Interviewer: The starting design is a 71-residue minibinder: MNPDGDYVLSIILKKKKGNSPIINYHFRGDEEKIKKSARKILKYAKRYNMKLIELRVYEEDDPEIEVEIDL

Its target is a bacterial FHA domain-containing protein: MPTDTDVKGAPDAPKRAFIRVLGGALCGGVWQIDSDPIVIGSAADVSVSLPDPLAGDRHAGIRYHQGSWQVHDLTGGGLMVNDIPTSTRTLSGGEILMIGSTELQFCLIDPRRRSADAASIEQESPQGQSESVVVLELVVEQGDHRDLGRKIDILNDSVITLGRAAQADLSLHDCLSSRRHCRIQNGSSGVEITDLQSLNGTHLEGSLIDTAALRPGDLILIGKTAIRCLKPMTRGD

Computed backbone of the complex, before any changes:
């Protein structure tokens, strides 16, 4: 029988993660962190300094320990994770931390998206298919109130652009997204998402991506908008 | 600055010890809002003794077209 033991015994490669500010002071800021323990707070001598008078001097600690990321409240009750008061919790990517009035997302991943020119979107229309089938459904779960609950179906023959531009197929009210942020299409190996050299990057399950497969259950983050991938509902015609 | 245009304020900071932020804001062509946001980030950088590596304002669709702002 196969075993997973050979992978578990290796020394960990350097682990990296990111913290994105979604609201409050420094909204839009991105920090890269590594496996060394870090402290987030309002003091000048912590790893991630927030200009937030409601944040504790040393508010929360994050570390990679025994194969997982963990967050620890350092204020005796002032940390919220996904709206739940939290003393200690394992982080798996995508969690929203509330520290003072600052809203942060914990994100897995390397490599960091570099600023690049806003190149024109490649428009590759598939040669016509006579029958369209929904292969994935996207639903906005977090973001601007005007975007919440919006849905878009990914068809087997479609190319869908997401972003802030009015012409995007899913046009978001999100000042942290690029006009043409990312593209989703059904490729030869299934549905794929491709970052279009966005300024703030495209994250999938907390990891920054260039191109990645999309599957039901995945969470896409662009700017401060979170989009869930769902298996399409079966319906009779 | 074109008031109907789209612009990016891009700021890269460097913290001597600890983690350093990168910040990108999208704006319409409203120079005073861009300046206000930039001043906030520069105050933050000064307060936390961070080095300013880069501050750019450029057209979103043509990043070679930079706009100088007077802070």
């Amino acid at each position: 029988m196969p075993t997973d033991t050979d992978v578990k015994g290796a020394p960990d490669a350097p682990k990296r993660a990111f913290i994105r500010v979604l609201g409050g002071a420094l909204c839009g800021g991105v920090w890269q962190i590594d496996s060394d323990p870090i402290v987030i707070g309002s003091a000048a001598d912590v790893s991630v300094s927030l200009p937030d008078p409601l944040a504790g001097d040393r508010h929360a600690g994050i570390r990679y320990h025994q194969g997982s990321w963990q967050v620890h409240d350092l204020t005796g009750g002032g940390l919220m994770v996904n709206d739940i008061p939290t003393s200690t919790r394992t982080l798996s990517g995508g969690e929203i931390l509330m520290i003072g009035s600052t809203e942060l997302q914990f994100c897995l991943i390397d490599p960091r998206r570099r600023s690049a020119d806003a190149a024109s979107i490649e428009q590759e229309s598939p040669q016509g298919q006579s029958e369209s089938v929904v292969v994935l459904e996207l639903v906005v779960e977090q973001g601007d109130h005007r975007d919440l609950g919006r849905k878009i179906d990914i068809l087997n023959d479609s190319v869908i652009t997401l972003g802030r531009a009015a012409q995007a197929d899913l046009s978001l009210h999100d000042c942290l997204s690029s006009r043409r942020h990312c593209r989703i299409q059904n490729g030869s190996s299934g549905v794929e998402i491709t970052d279009l050299q966005s300024l703030n990057g495209t994250h999938l399950e907390g990891s920054l991506i260039d191109t990645a497969a999309l599957r039901p259950g995945d969470l896409i983050l662009i700017g401060k908008t979170a989009i869930r991938c769902l298996k399409p509902m079966t319906r009779g015609d | 600055m074109n008031p109907d245009g789209d612009y990016v304020l891009s700021i890269i900071l460097k913290k001597k010890k600890g983690n350093s932020p990168i910040i990108n804001y999208h704006f319409r062509g409203d120079e005073e809002k861009i300046k206000k946001s930039a001043r906030k980030i520069l105050k933050y950088a000064k307060r936390y003794n961070m080095k300013l590596i880069e501050l750019r304002v450029y057209e979103e669709d043509d990043p070679e077209i930079e706009v100088e702002i007077d802070l």

How does the binder sit?

Designer: Every structure and outcome here is a computed prediction, not a laboratory measurement. The binder's second strand pairs with a target strand at Val30. Its helix rests Tyr44 and Tyr48 against target loops around Pro51, while its Asp6, Glu60 and Asp61 form salt bridges with the target's Arg164 and Arg179 patch.

Interviewer: Can I put glycine in place of binder His26 and lysine in place of Asn49 without expecting weaker binding?

Designer: Yes, predicted binding improves, and this becomes the working design. His26 touched target Arg164, Leu199 and the loop around Leu176. In a shifted pose, Gly26 bonds backbone to backbone with target Gly28, as binder Ile22 does with target Gln32. Position 49 makes no lasting contact either way. Less bulk may help the strands pair, but neither replacement is tested alone.

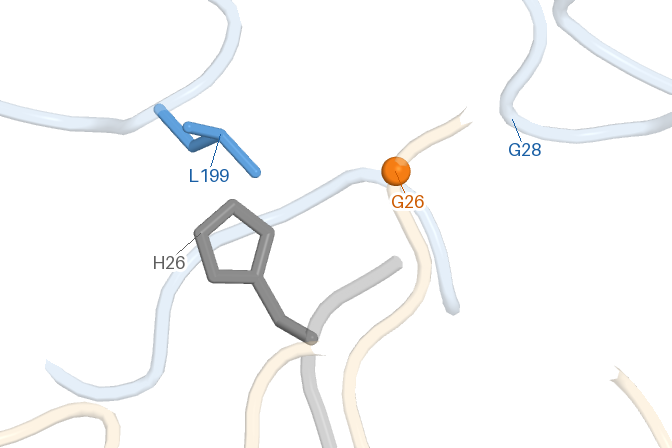
Glycine (orange) in place of binder His26 (gray), with target Gly28 and Leu199 in blue. Only one of the repeated predictions is pictured each time, with dashes for its possible hydrogen bonds; some don't hold up in repeat predictions, and the text doesn't count them.

Interviewer: Would aspartates in place of Tyr44 and Tyr58 change predicted binding?

Designer: Yes, it weakens. Tyr44 lay against target Leu26 and Pro51 and hydrogen-bonded to Ser49's backbone, while Tyr58 only grazed target Leu199. The variant cannot be placed reliably. Charge probably suits that nonpolar patch poorly, though either replacement could be responsible.

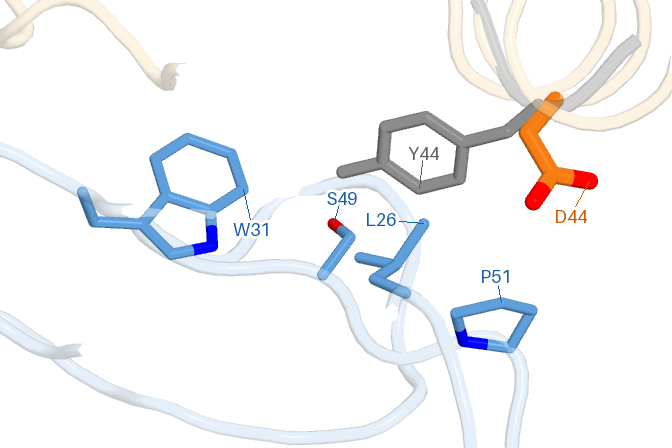
Aspartate in place of binder Tyr44, with target Leu26, Ser49 and Pro51.

Interviewer: Does lysine in place of Arg28 gain or lose predicted affinity?

Designer: It loses heavily. Arg28 touched target Arg164, Ser177 and Ser178, despite the neighboring positive charges. Lysine keeps the charge but yields no dependable pose, suggesting that arginine's flat, hydrogen-bonding tip matters.

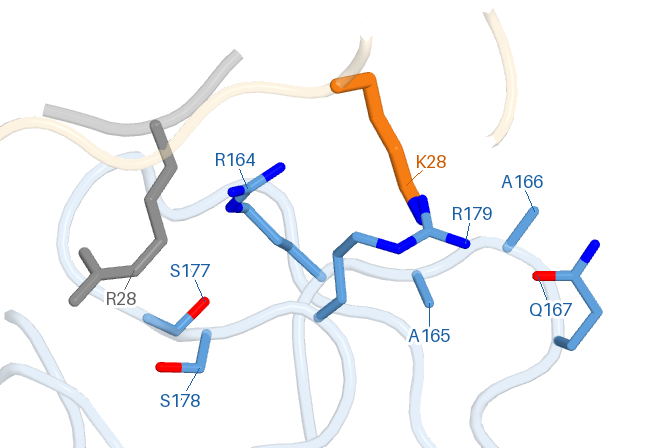
Lysine in place of binder Arg28, with target Arg164, Ser177 and Ser178.

Interviewer: Does serine in place of Asp6 enhance modelled affinity?

Designer: No, it is greatly diminished. Asp6 formed salt bridges with target Arg164 and Arg179. Neutral serine cannot, which may explain why the binder's placement becomes uncertain.

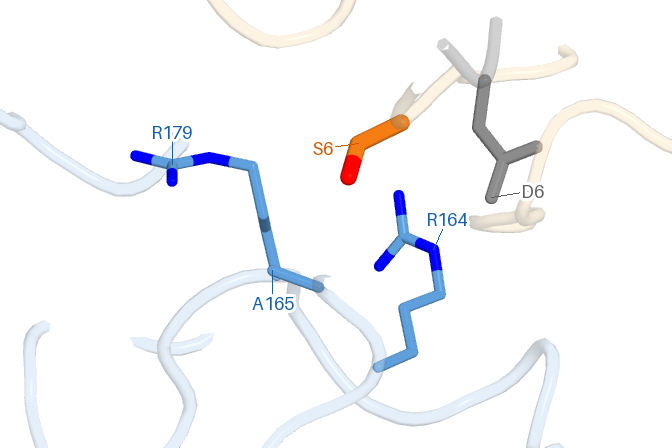
Serine in place of binder Asp6, with target Arg164 and Arg179.

Interviewer: Can I use leucine in place of Tyr44 and expect to keep binding?

Designer: No, predicted binding drops sharply, and no clear pose emerges. Leucine is nonpolar but lacks the ring and the hydroxyl that reached target Ser49, so hydrophobicity alone seems insufficient.

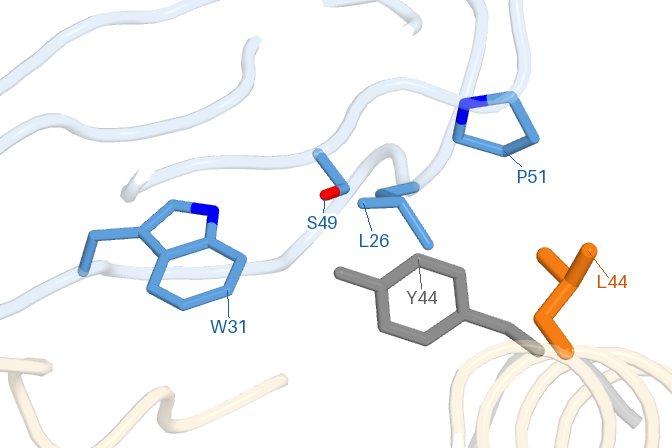
Leucine in place of binder Tyr44, with target Leu26, Ser49 and Pro51.

Interviewer: Would phenylalanine in place of Tyr48 alter computed binding?

Designer: Yes, it strengthens, and the replacement is kept. Tyr48 touched target Ala44 and Ser49, with no hydrogen bond in the working design. As the pose shifts, Phe48 retains those contacts and, along with binder Arg47, reaches target Pro51. Shedding an unpaired hydroxyl may make the ring easier to bury.

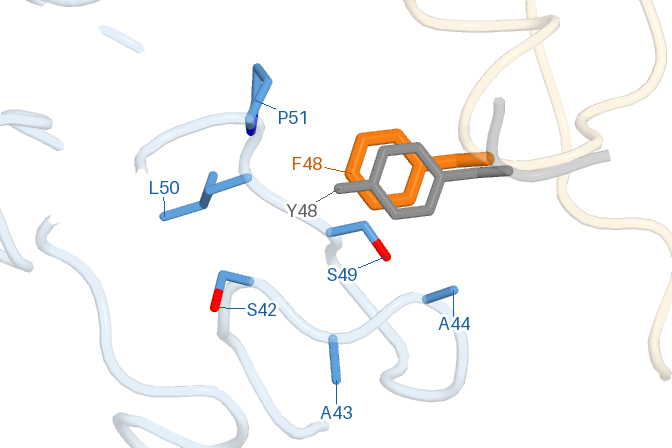
Phenylalanine in place of binder Tyr48, with target Ala44, Ser49 and Pro51.

Interviewer: Is histidine in place of Asn19 a predicted gain or loss in affinity?

Designer: A loss. Asn19's backbone bonded to target Ser35, whereas His19 engages target Trp31, Ile33 and Ser47. The binder moves, losing its Ile22 bond to target Gln32 and its Ile23 contact with Trp31, which perhaps outweighs the gains.

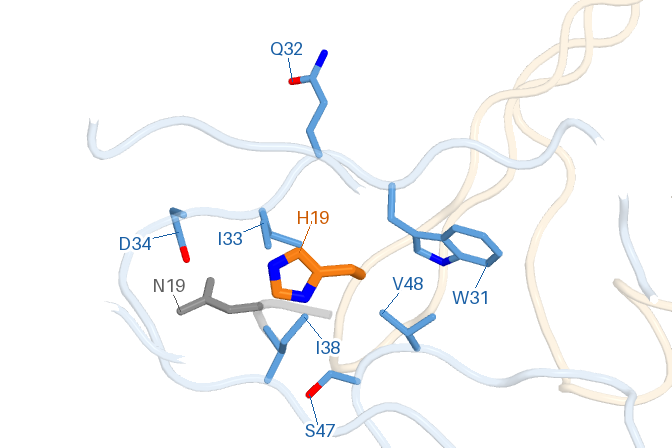
Histidine in place of binder Asn19, with target Trp31, Ile33 and Ser47.

Interviewer: Does aspartate in place of Pro21 raise expected affinity?

Designer: No, it falls steeply. Pro21 nestled against target Trp31, Ile38 and Ser47, and the variant finds no convincing position. Aspartate probably loosens the loop while bringing charge to a largely nonpolar surface.

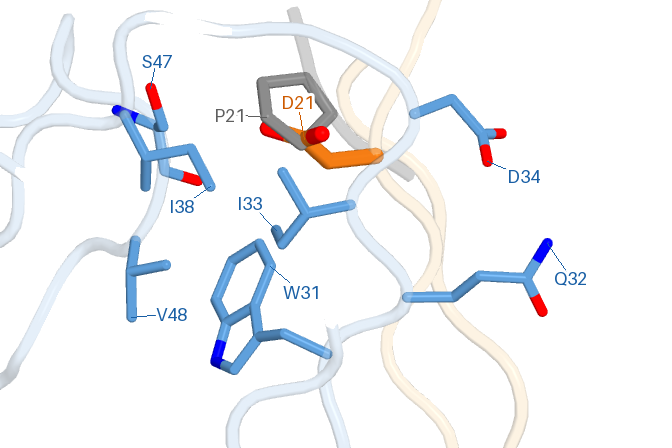
Aspartate in place of binder Pro21, with target Trp31, Ile38 and Ser47.

Interviewer: Can I put phenylalanine in place of Arg47 with no predicted cost?

Designer: No, modelled binding is far weaker. Arg47 leaned on target Pro51, while Phe47 finds no stable partner. The pose shifts, and the binder's second strand loses contacts with target Gln32 and Gly29. The local contacts don't explain so large a drop.

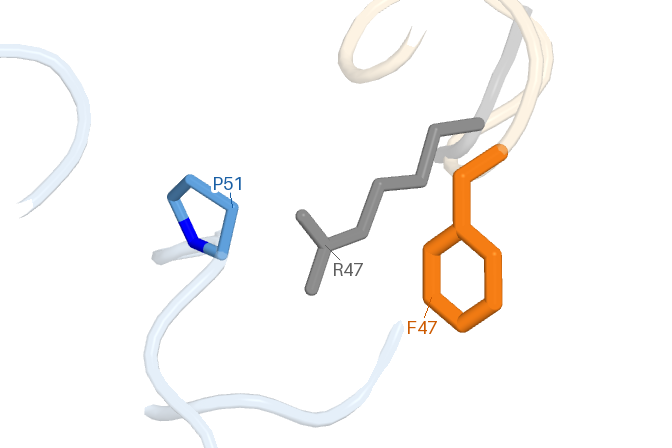
Phenylalanine in place of binder Arg47, with target Pro51.

Interviewer: Would histidine in place of Ile22, plus leucine in place of Tyr44, change expected binding?

Designer: Yes, it becomes much weaker. Ile22 paired with target Gln32's backbone and Tyr44 bonded to target Ser49, but this variant has no reliable pose. Leu44 was already damaging alone, so histidine's effect is unknown.

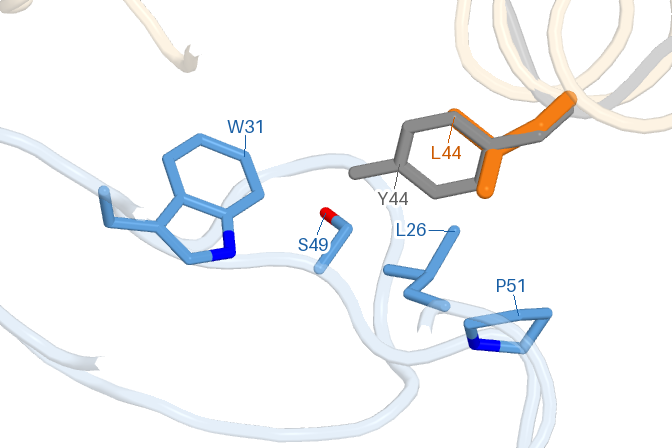
Leucine in place of binder Tyr44, with target Leu26, Trp31, Ser49 and Pro51.

Interviewer: Does computed affinity rise or fall with histidine in place of Phe48?

Designer: It falls a long way. Phe48 covered target Ala44, Ser49 and Pro51, and histidine leaves the binder's position unresolved. Its smaller, more polar ring presumably fits this patch less well than phenylalanine or tyrosine.

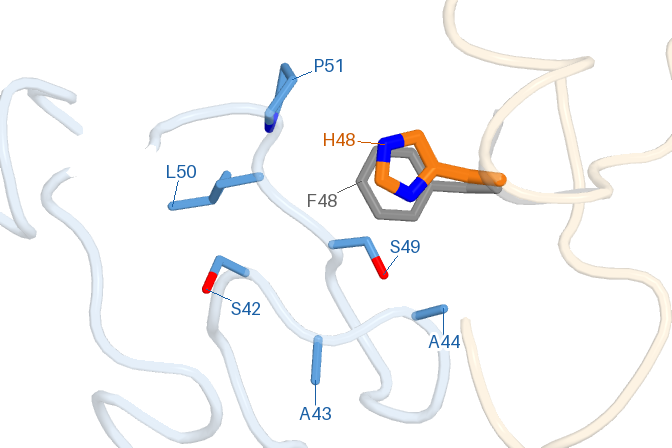
Histidine in place of binder Phe48, with target Ala44, Ser49 and Pro51.

Interviewer: Does phenylalanine in place of Ile23 enhance predicted affinity?

Designer: Yes, and it joins the working design. Ile23 touched target Gly29 and Trp31. In an adjusted pose, Phe23 also reaches target Leu26, so the larger side chain plausibly covers more nonpolar surface.

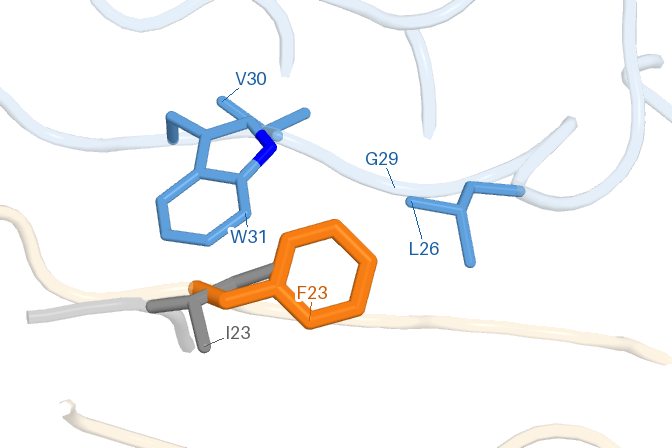
Phenylalanine in place of binder Ile23, with target Leu26, Gly29 and Trp31.

Interviewer: Can I use lysine in place of Arg47 without expecting a loss?

Designer: Yes, predicted binding holds about steady, though Arg47 stays. Lysine gives up the contact with target Pro51, which therefore looks dispensable. Given phenylalanine's result, a flexible, positive side chain may matter more.

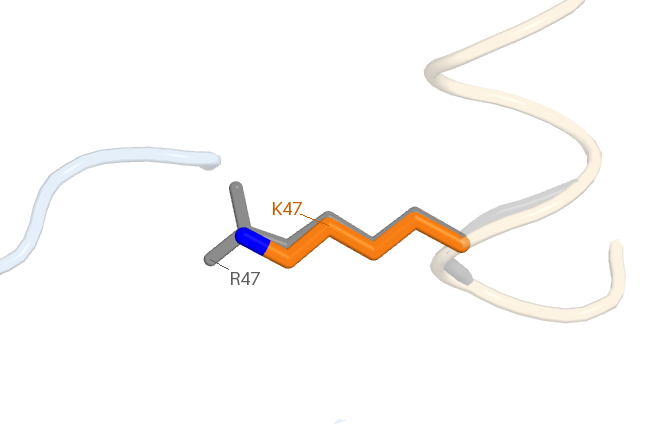
Lysine in place of binder Arg47, with no target residue near enough to draw.

Interviewer: Would glutamine in place of Lys40 make any difference to modelled binding?

Designer: Essentially none, so Lys40 remains. It hydrogen-bonded to target Ala25's backbone, whereas glutamine merely brushes that residue. The bond apparently contributes little.

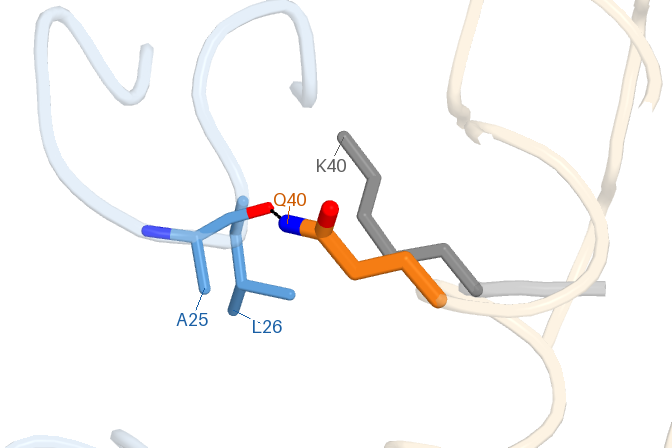
Glutamine in place of binder Lys40, with target Ala25 and Leu26.

Interviewer: Does asparagine in place of Lys15 lose or gain computed affinity?

Designer: It gains, and is carried forward. Lys15 bonded to target Ser49 and the backbones of Ala44 and Val46. Asn15 bonds to the target backbone at Val46 and Ser47, and the binder shifts, pairing its Ile22 with target Val30 and resting its Lys17 on Val46. The shorter amide may let that target loop sit closer.

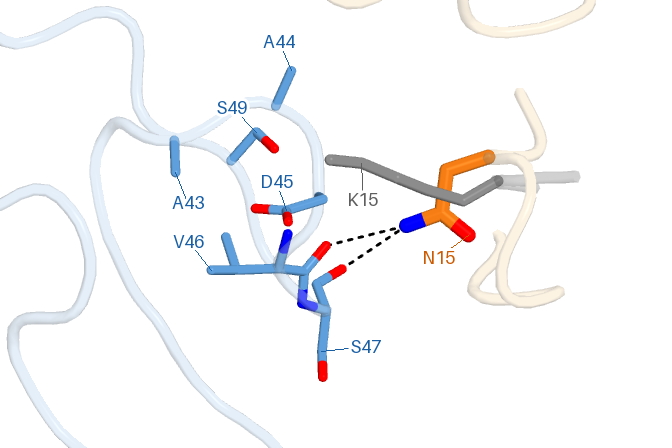
Asparagine in place of binder Lys15, with target Ala44, Val46, Ser47 and Ser49.

Interviewer: Does glutamine in place of Asn24 improve predicted affinity?

Designer: No, it is diminished. Asn24's backbone bonded to target Asn200, while Gln24 instead touches and hydrogen-bonds to target Arg112. The extra length may favor a less useful partner.

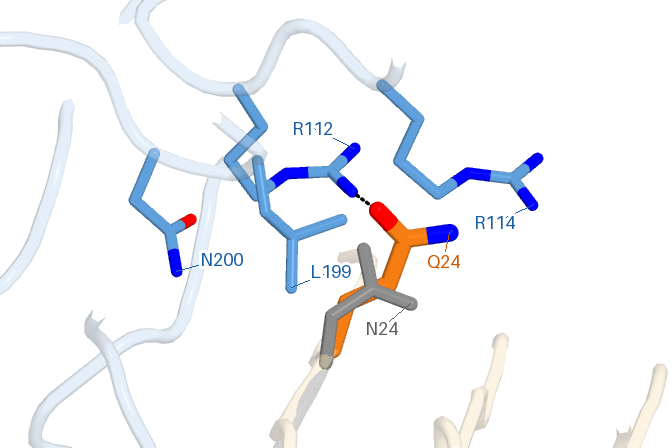
Glutamine in place of binder Asn24, with target Arg112 and Asn200.

Interviewer: Which design comes out best overall?

Designer: The one carrying Asn15, Phe23, Gly26, Phe48 and Lys49. Its interface is confidently modelled, and it is predicted to bind far better than the start: MNPDGDYVLSIILKNKKGNSPIFNYGFRGDEEKIKKSARKILKYAKRFKMKLIELRVYEEDDPEIEVEIDL

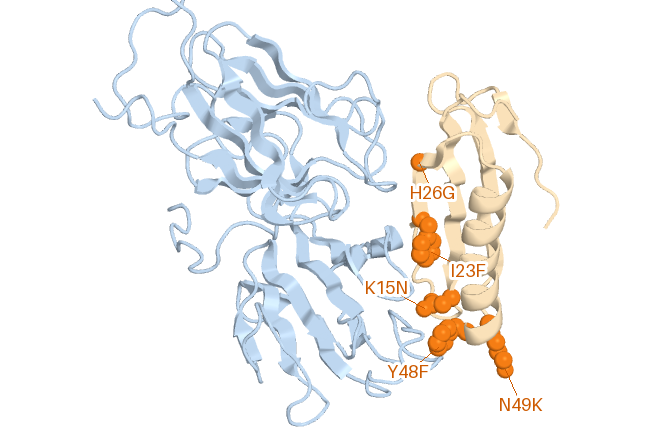
The final complex, with the target pale blue, the binder pale orange and the replaced side chains as orange spheres.

Interviewer: What does this target want from a binder?

Designer: The predictions favor a binder strand paired with the target's backbone, with Pro21 against target Trp31, an aromatic ring at 23 and asparagine over glutamine at 24. Gly26 fits, though it arrived together with Lys49. On the binder's helix, they favor Tyr44 and Phe48 around target Pro51, and arginine or lysine at 47. A short amide at binder position 15 suits the target backbone near Val46. The binder's acidic Asp6, Glu60 and Asp61 face target Arg164 and Arg179, although only Asp6 is probed and its salt bridges vary with the pose.

In the binder, the predictions argue against charge at 21, histidine at 19 or 48, phenylalanine at 47, and giving up Asp6 or Tyr44. Even a replacement as mild as lysine in place of Arg28 can carry a large predicted cost.